Mutating a minibinder against a GntR family regulator

The target is a GntR family transcriptional regulator from Hyphomicrobiales.

Target sequence: MGKADFSPIADTTRRAEIVALLRRAILTGQLEPGQKLNELRISEQMRVSRAPLREAMRELVQEGILTSIPYAGTFVIDVTAKDIDDAYSFNKVMDEFAIEQTWPLRDQRFFDELDRRHETVKQATRALDTTRQIETALQLHGLIYEWADNSVLLDTWQRLTSRLQMYFALHQHARNEPVPAEDVHETYVQLLKGKDMLAAQRHAREHIGLDFEELIAYARSLEQRTSKGGRADRASPARSGPGGS

Starting binder sequence: DDDEDDEDDFREFAMKQAIKELKQKIIQLMAIAEKGGEDAEEAAKLIAEHQAEYRAMYREYREFKRRRRRRRRRSGSDDDDDDRRRRRRRRR

Predicted structure:
């Protein structure tokens, strides 16, 4: 008999499916920032036991889009103006560095892959598919990190990507922003194919800044309304009713 | 300044609304094109025309917002704040 006999993990696909469904619910606004997840209701709706649901939720907590508060439950993270500004300010520095690291490594394969990813963004845009457009746009912007031959930089950007995806989805959904036109990345692509690295870095720095500044302003307005009006008129969150919602 | 912000708010809303209406036209045409039949080829042609219009409207919308952002940064920049401090000191 072998000493180490490991059984197959029967529910691996199931956990991945639950993660995908929860992520989509967050990105579409079905689960709102700060909302508490009702484990019983979710497990009943998905027809899964609580164990794989909890494992999926832990994975999303590790990813940083859910937070677990002892004795209170699991919540979609709040999206504060500070959180958005922190991510944006760091992403600017990362983009400039990734372009610098990738610049001497650019070859025909890089340009071909850049064009291929650009086309996937344009296809999602022509289909008016907001969720896919955000995903493919992040994949397009991710190429400079994948090509930079710097595993620490790539790992760092990949961890930031889930938060960026959430912020852009919030901007589209909560702000009723139009789906970007299919040609919004033309300048980005042409500069990455060109000879002027500083122009590419400057464009990357400014490309998403307008969206983030608007989202920061939106988040601040929500914080001000909550702080100003959260006492007398809003009922205590402590509800005594028999059926939570 | 408040009047200019109100006009900018109204103009931004109008641009978003126009783009949103064009999106709905494109969605309706996409359903016709997918269904097939005699109207599908005409719908596909109109989709291409409306997508070109969408690009132009979206570009103008983004440029408007960029100009609006530039005005805000000039009024609230560190350089403006330093300049206001220097002006106050000179007046005293």
């Amino acid at each position: 008999m072998g000493k180490a006999d490991f059984s197959p993990i029967a529910d691996t696909t199931r956990r991945a499916e639950i993660v995908a469904l929860l992520r989509r619910a967050i990105l579409t606004g079905q689960l709102e920032p700060g909302q508490k997840l009702n484990e019983l209701r979710i497990s009943e709706q998905m027809r899964v036991s609580r164990a794989p649901l909890r494992e999926a939720m832990r994975e999303l907590v590790q990813e940083g889009i859910l937070t677990s508060i002892p004795y209170a439950g699991t919540f979609v993270i709040d999206v504060t103006a500070k959180d958005i500004d922190d991510a944006y300010s760091f992403n600017k520095v990362m983009d400039e560095f990734a372009i610098e690291q990738t610049w001497p490594l650019r070859d025909q394969r890089f340009f071909d892959e850049l064009d291929r990813r650009h086309e996937t963004v344009k296809q999602a845009t022509r289909a008016l598919d907001t969720t896919r457009q955000i995903e493919t746009a992040l994949q397009l912007h991710g190429l400079i990190y994948e090509w930079a031959d710097n595993s620490v930089l790539l790992d760092t950007w990949q961890r930031l990507t889930s938060r960026l995806q959430m912020y852009f989805a919030l901007h589209q959904h909560a702000r009723n922003e139009p789906v970007p036109a299919e040609d919004v990345h033309e300048t980005y692509v042409q500069l990455l194919k060109g000879k002027d690295m500083l122009a590419a870095q400057r464009h990357a720095r400014e490309h998403i800044g307008l969206d983030f500044e608007e989202l920061i302003a939106y988040a601040r307005s929500l914080e001000q309304r909550t702080s100003k009006g959260g006492r007398a008129d809003r009922a205590s969150p402590a509800r005594s009713g028999p059926g939570g919602s | 300044d408040d009047d200019e912000d109100d006009e900018d708010d109204f103009r931004e809303f109008a641009m978003k609304q126009a783009i949103k209406e064009l999106k709905q036209k494109i969605i309706q045409l996409m359903a016709i094109a997918e269904k097939g039949g005699e109207d599908a080829e005409e719908a596909a042609k109109l989709i291409a025309e409306h997508q070109a219009e969408y690009r132009a409207m979206y570009r103008e919308y983004r440029e408007f917002k960029r100009r609006r952002r530039r005005r805000r940064r000039r009024s609230g920049s560190d350089d403006d704040d330093d300049d206001r401090r220097r002006r106050r000191r000179r007046r005293r």

All structures, and each mutation's effect on the interface, come from computational prediction rather than measurement.

Q: What do Y58F and R69E, both in helix 2, do to the starting binder?

A: They are predicted to weaken binding. Binder Y58 originally rests against target P178, P180, A181 and V184, while R69 forms a salt bridge with target E213. The variant cannot be placed reliably, but either losing the tyrosine hydroxyl or setting one glutamate against another could be costly. The starting design remains the current lead.

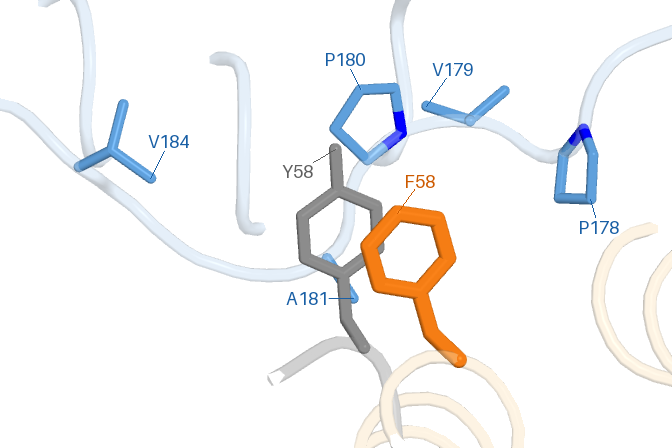
Y58F beside target P178 to A181 and V184, with the old side chain gray, the new one orange and target residues blue. Here and below, any dashes link polar atoms that lie close in one sampled model; the text follows the consensus of the predictions, so the two can differ.

Q: What about R55H and Y58W in the same helix?

A: Predicted binding is about the same, and neither is kept. H55 replaces a salt bridge to target E182 with a hydrogen bond. In a shifted pose, W58 still covers target P180 and A181 but trades P178 and V184 for E182. Gains and losses may cancel.

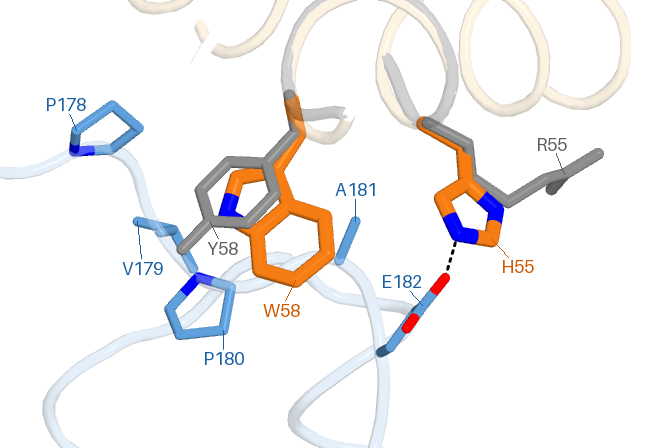
Y58W and R55H near target P178 to E182, with the old binder laid onto the new pose.

Q: And if R55H comes with its neighbour Y54W?

A: This variant is predicted to bind far worse and has no dependable pose. In the current lead, Y54 hydrogen-bonds to the backbone of target V179 and touches A181. Since R55H is tolerated alongside Y58W, suspicion falls on W54, which is bulkier and lacks the hydroxyl.

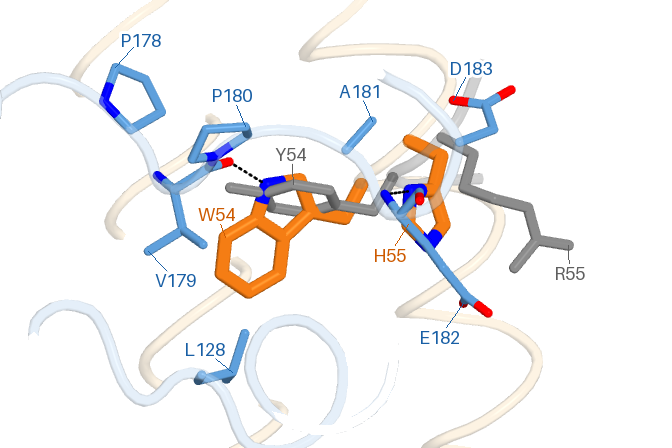
Y54W and R55H beside target L128 and P178 to D183.

Q: How do Y58N and R73D, both in helix 2, fare?

A: The predicted effect is strongly negative, leaving the binding mode uncertain. Asparagine is probably too small and polar to replace a ring lying across the target's prolines. Binder R73 only grazes target E213, although an aspartate there could add repulsion.

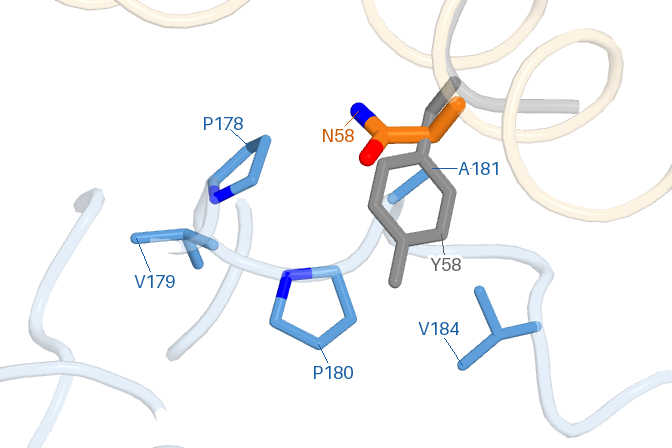
Y58N overlaid on the earlier pose, near target P178, P180, A181 and V184.

Q: What follows from Y54R and R55K?

A: They are predicted to impair binding severely, and the new contacts are unclear. Lysine preserves the charge that pairs with target E182, so the likelier cause is losing the tyrosine that fits against target V179 and A181.

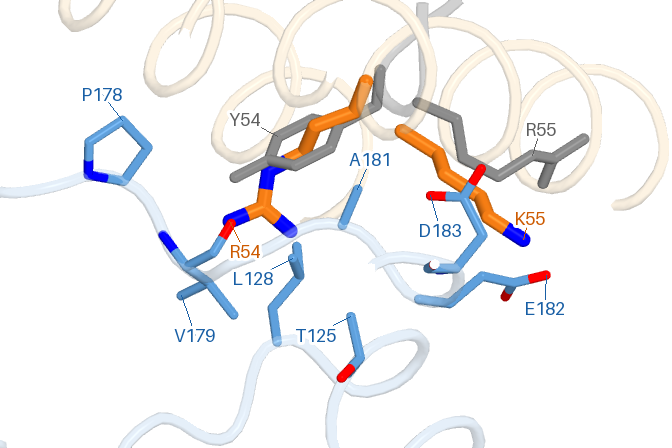
Y54R and R55K overlaid on the earlier pose, near target V179, A181 and E182.

Q: What if I26V and M30W in helix 1 join K65I in helix 2?

A: The combination is predicted to be very harmful, with no trustworthy placement. Isoleucine cannot make the salt bridges from binder K65 to target E177 and E214. Valine also offers less surface to target L128, and tryptophan adds bulk near target R126 and A127. Any of these could contribute.

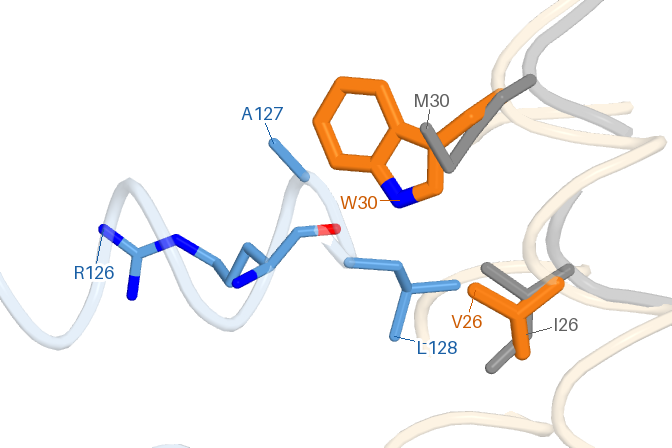
M30W and I26V overlaid on the earlier pose, near target R126, A127 and L128.

Q: How does helix 1 take K16Y and I26Q?

A: Binding is predicted to weaken greatly. In the current lead, K16 pairs with target E177 and hydrogen-bonds to the backbone of target R175, while I26 meets target L128. The new arrangement is unresolved, but losing a charge pair and a hydrophobic contact would plausibly hurt.

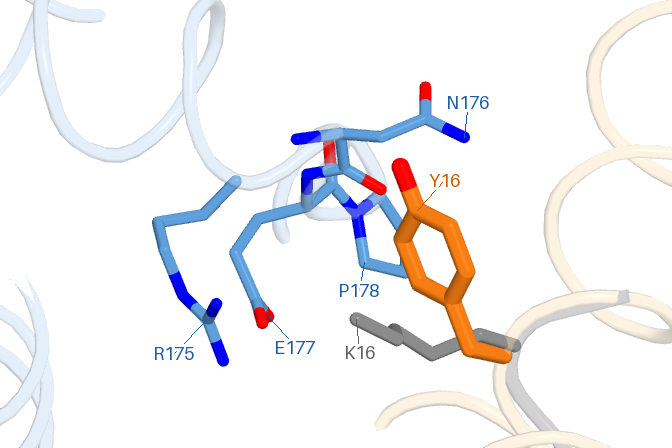
K16Y overlaid on the earlier pose, near target R175 to P178.

Q: What do Y54L and R62E do in helix 2?

A: Their predicted effect is large and negative, and no reliable pose emerges. Binder R62 normally lies against target L210 and pairs with D211, which a glutamate would probably repel. Leucine, meanwhile, cannot supply the hydrogen bond to target V179.

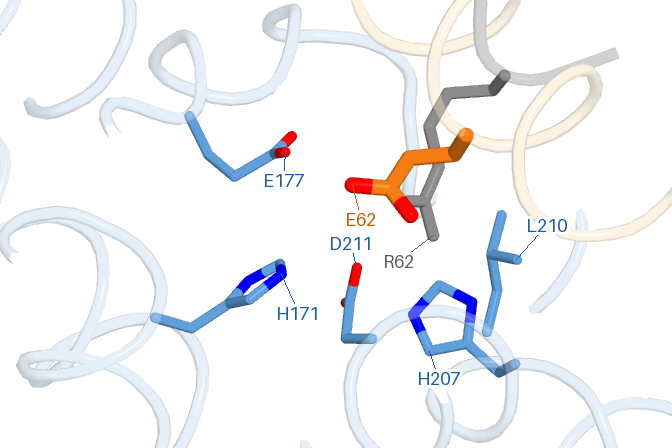
R62E overlaid on the earlier pose, near target H207, L210 and D211.

Q: What happens with two histidines in helix 2, Y54H and Y61H?

A: The variant is predicted to bind much worse, and its position is uncertain. Binder Y54 hydrogen-bonds to target V179, and Y61 to target E177 while touching P178. Histidine can form hydrogen bonds too, but its shorter reach and smaller ring may fit this loop poorly.

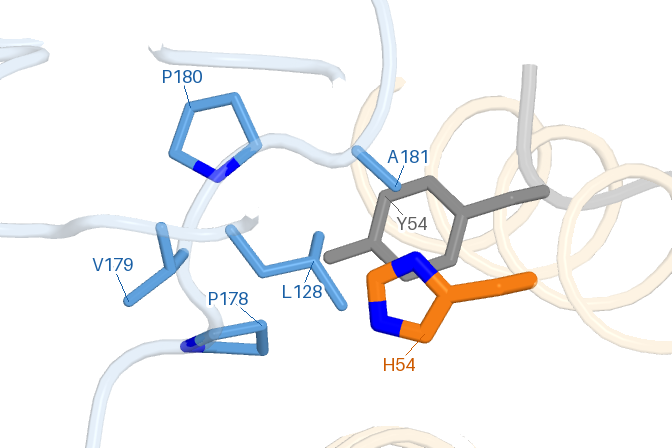
Y54H beside target L128 and P178 to A181.

Q: How about Y58R and K65F, also in helix 2?

A: These are predicted to impair binding heavily. No pose is firm enough to interpret, but the chemistry looks mismatched: a charge replaces the ring on the target's prolines, and a ring replaces the charge between target E177 and E214.

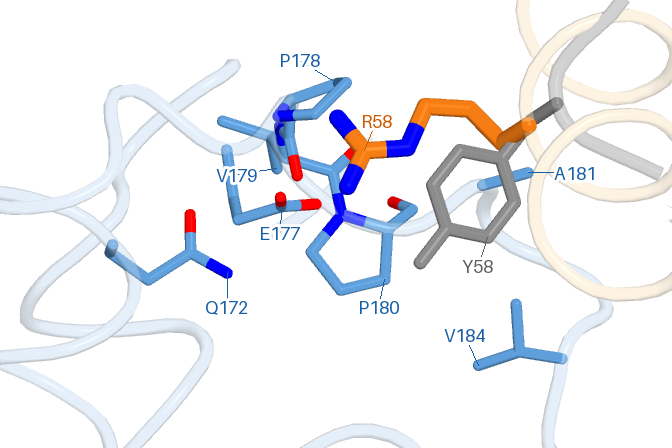
Y58R overlaid on the earlier pose, near target E177 to A181 and V184.

Q: What comes of K20R in helix 1 with R55W and R69K in helix 2?

A: The set is predicted to be harmful, and its contacts cannot be assigned. K20R and R69K conserve charge near target N176 and E213, respectively. R55W replaces the salt bridge partner of target E182 with a bulky ring, making it a plausible but unproven cause.

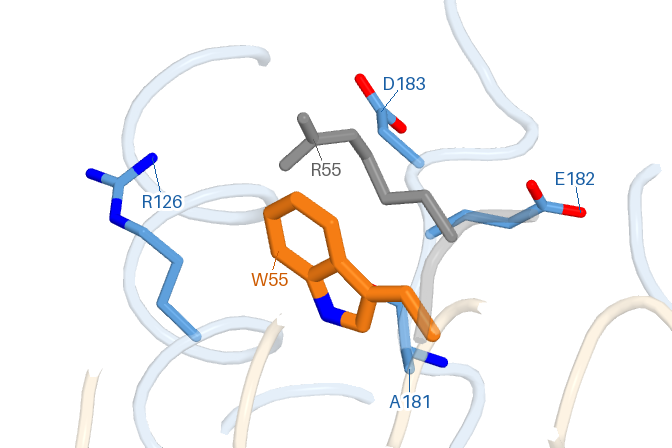
R55W beside target R126 and A181 to D183.

Q: What happens with two glutamines in helix 1, K23Q and M30Q?

A: They are predicted to improve binding, and this variant becomes the current lead. Q23 keeps the contact with target L128. Where M30 only brushes the target, Q30 hydrogen-bonds to the backbone of R126, perhaps securing this edge of the interface. Binder E12 also gains a salt bridge to target R175. The two mutations' contributions cannot be separated.

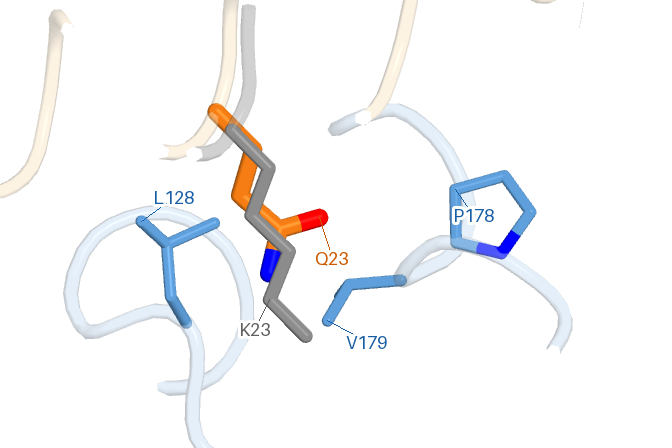
K23Q beside target L128, P178 and V179.

Q: How does the current lead respond to Y54F and Y61H?

A: The predicted effect is negative, so both are dropped. The pose shifts, and F54 still touches target A181 but loses the hydrogen bond to V179. H61 keeps a hydrogen bond to target E177 but no longer leans on E177 and P178. The hydroxyl at 54, the larger ring at 61, or both seem to matter.

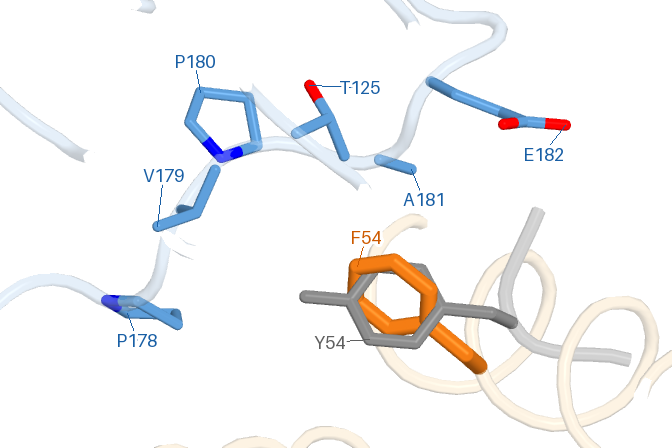
Y54F beside target T125 and P178 to E182.

Q: What about K20L and I27L in helix 1 with R59K in helix 2?

A: This variant is predicted to bind better and becomes the current lead. L20 exchanges a hydrogen bond to target N176 for packing against P178, L27 stays on target L128, and binder Q23 gains a hydrogen bond to the backbone of target V179. The added contacts may outweigh the salt bridge to target D183, which K59 does not hold in this model.

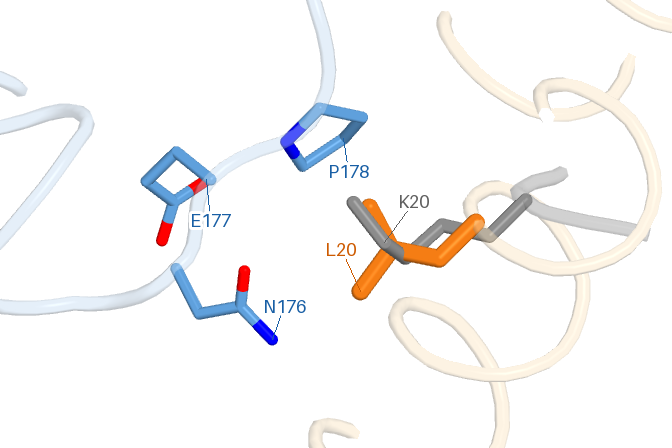
K20L beside target N176, E177 and P178.

Q: What do F13Y in helix 1, R74A in helix 2 and D78P in a loop do?

A: They are predicted to be harmless but bring no gain, and are left behind. Y13 lacks phenylalanine's contact with target G241, apparently a dispensable one. The other two positions have no stable target contact before or after.

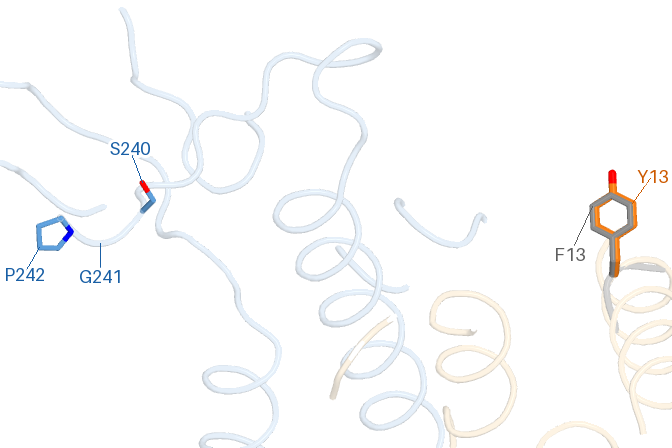
F13Y beside target S240, G241 and P242.

Q: How do Q51Y and R55Q in helix 2 fare?

A: They are predicted to strengthen binding, and both enter the current lead. Whereas Q51 hardly reaches target R126, Y51 lies against R126 and E182 and hydrogen-bonds to the latter. Q55 gives up the salt bridge with target E182 and bonds to its backbone instead. Binder Y54 now meets target L128 and bonds to the backbone of P180. Together, these changes suggest a closer fit around the loop.

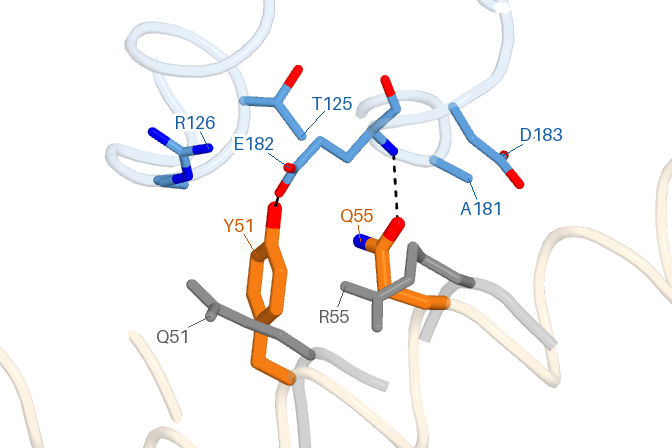
R55Q and Q51Y beside target R126 and A181 to D183.

Q: What follows from E49I in helix 2 and D81A in a loop?

A: The predicted effect is roughly neutral, and the current lead stands. Neither position engages the target steadily before or after, although the pose shifts and binder K16 gains packing against target E177.

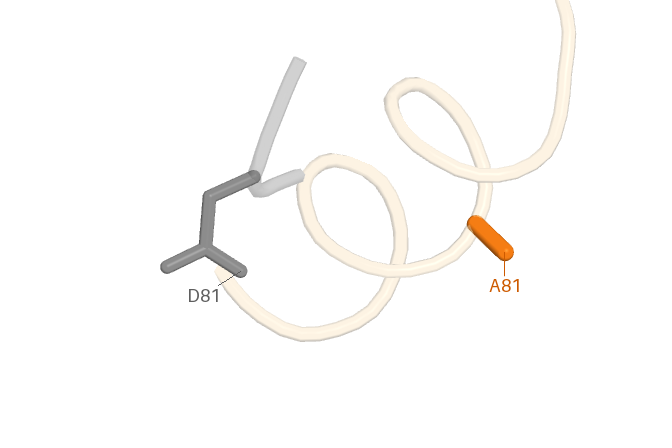
D81A, with the old binder laid onto the new pose and no target residue close enough to draw.

The best design carries K20L, K23Q, I27L, M30Q, Q51Y, R55Q and R59K. It is predicted to bind far better than the start, with a confidently modelled interface in which K59 does pair with target D183.

Final binder sequence: DDDEDDEDDFREFAMKQAILELQQKILQLQAIAEKGGEDAEEAAKLIAEHYAEYQAMYKEYREFKRRRRRRRRRSGSDDDDDDRRRRRRRRR

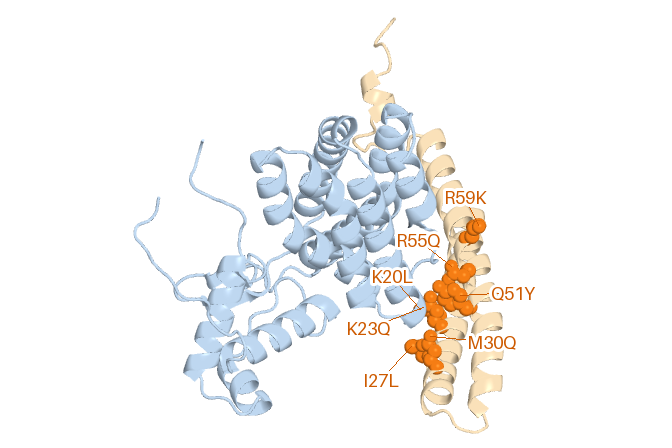
The final complex, with the target pale blue, the binder pale orange and side chains that differ from the start as orange spheres.

The predictions favor a binder that covers the target loop from E177 to E182 and hydrogen-bonds to its backbone. On helix 2, that means tyrosines at 51, 54, 58 and 61, with glutamine at 55. On helix 1, it means aliphatic side chains at 19 and 20 for target P178 and at 26 and 27 for target L128, plus glutamines at 23 and 30 to reach the target backbone. Beside this core, positive side chains at binder 16, 62, 65 and 69 complement target E177, D211, E214 and E213.

The predictions argue against replacing binder Y54, putting a non-aromatic residue at 58, shrinking Y61, or removing or reversing those positive charges. Because every variant combines mutations, each of these single-position preferences remains an inference.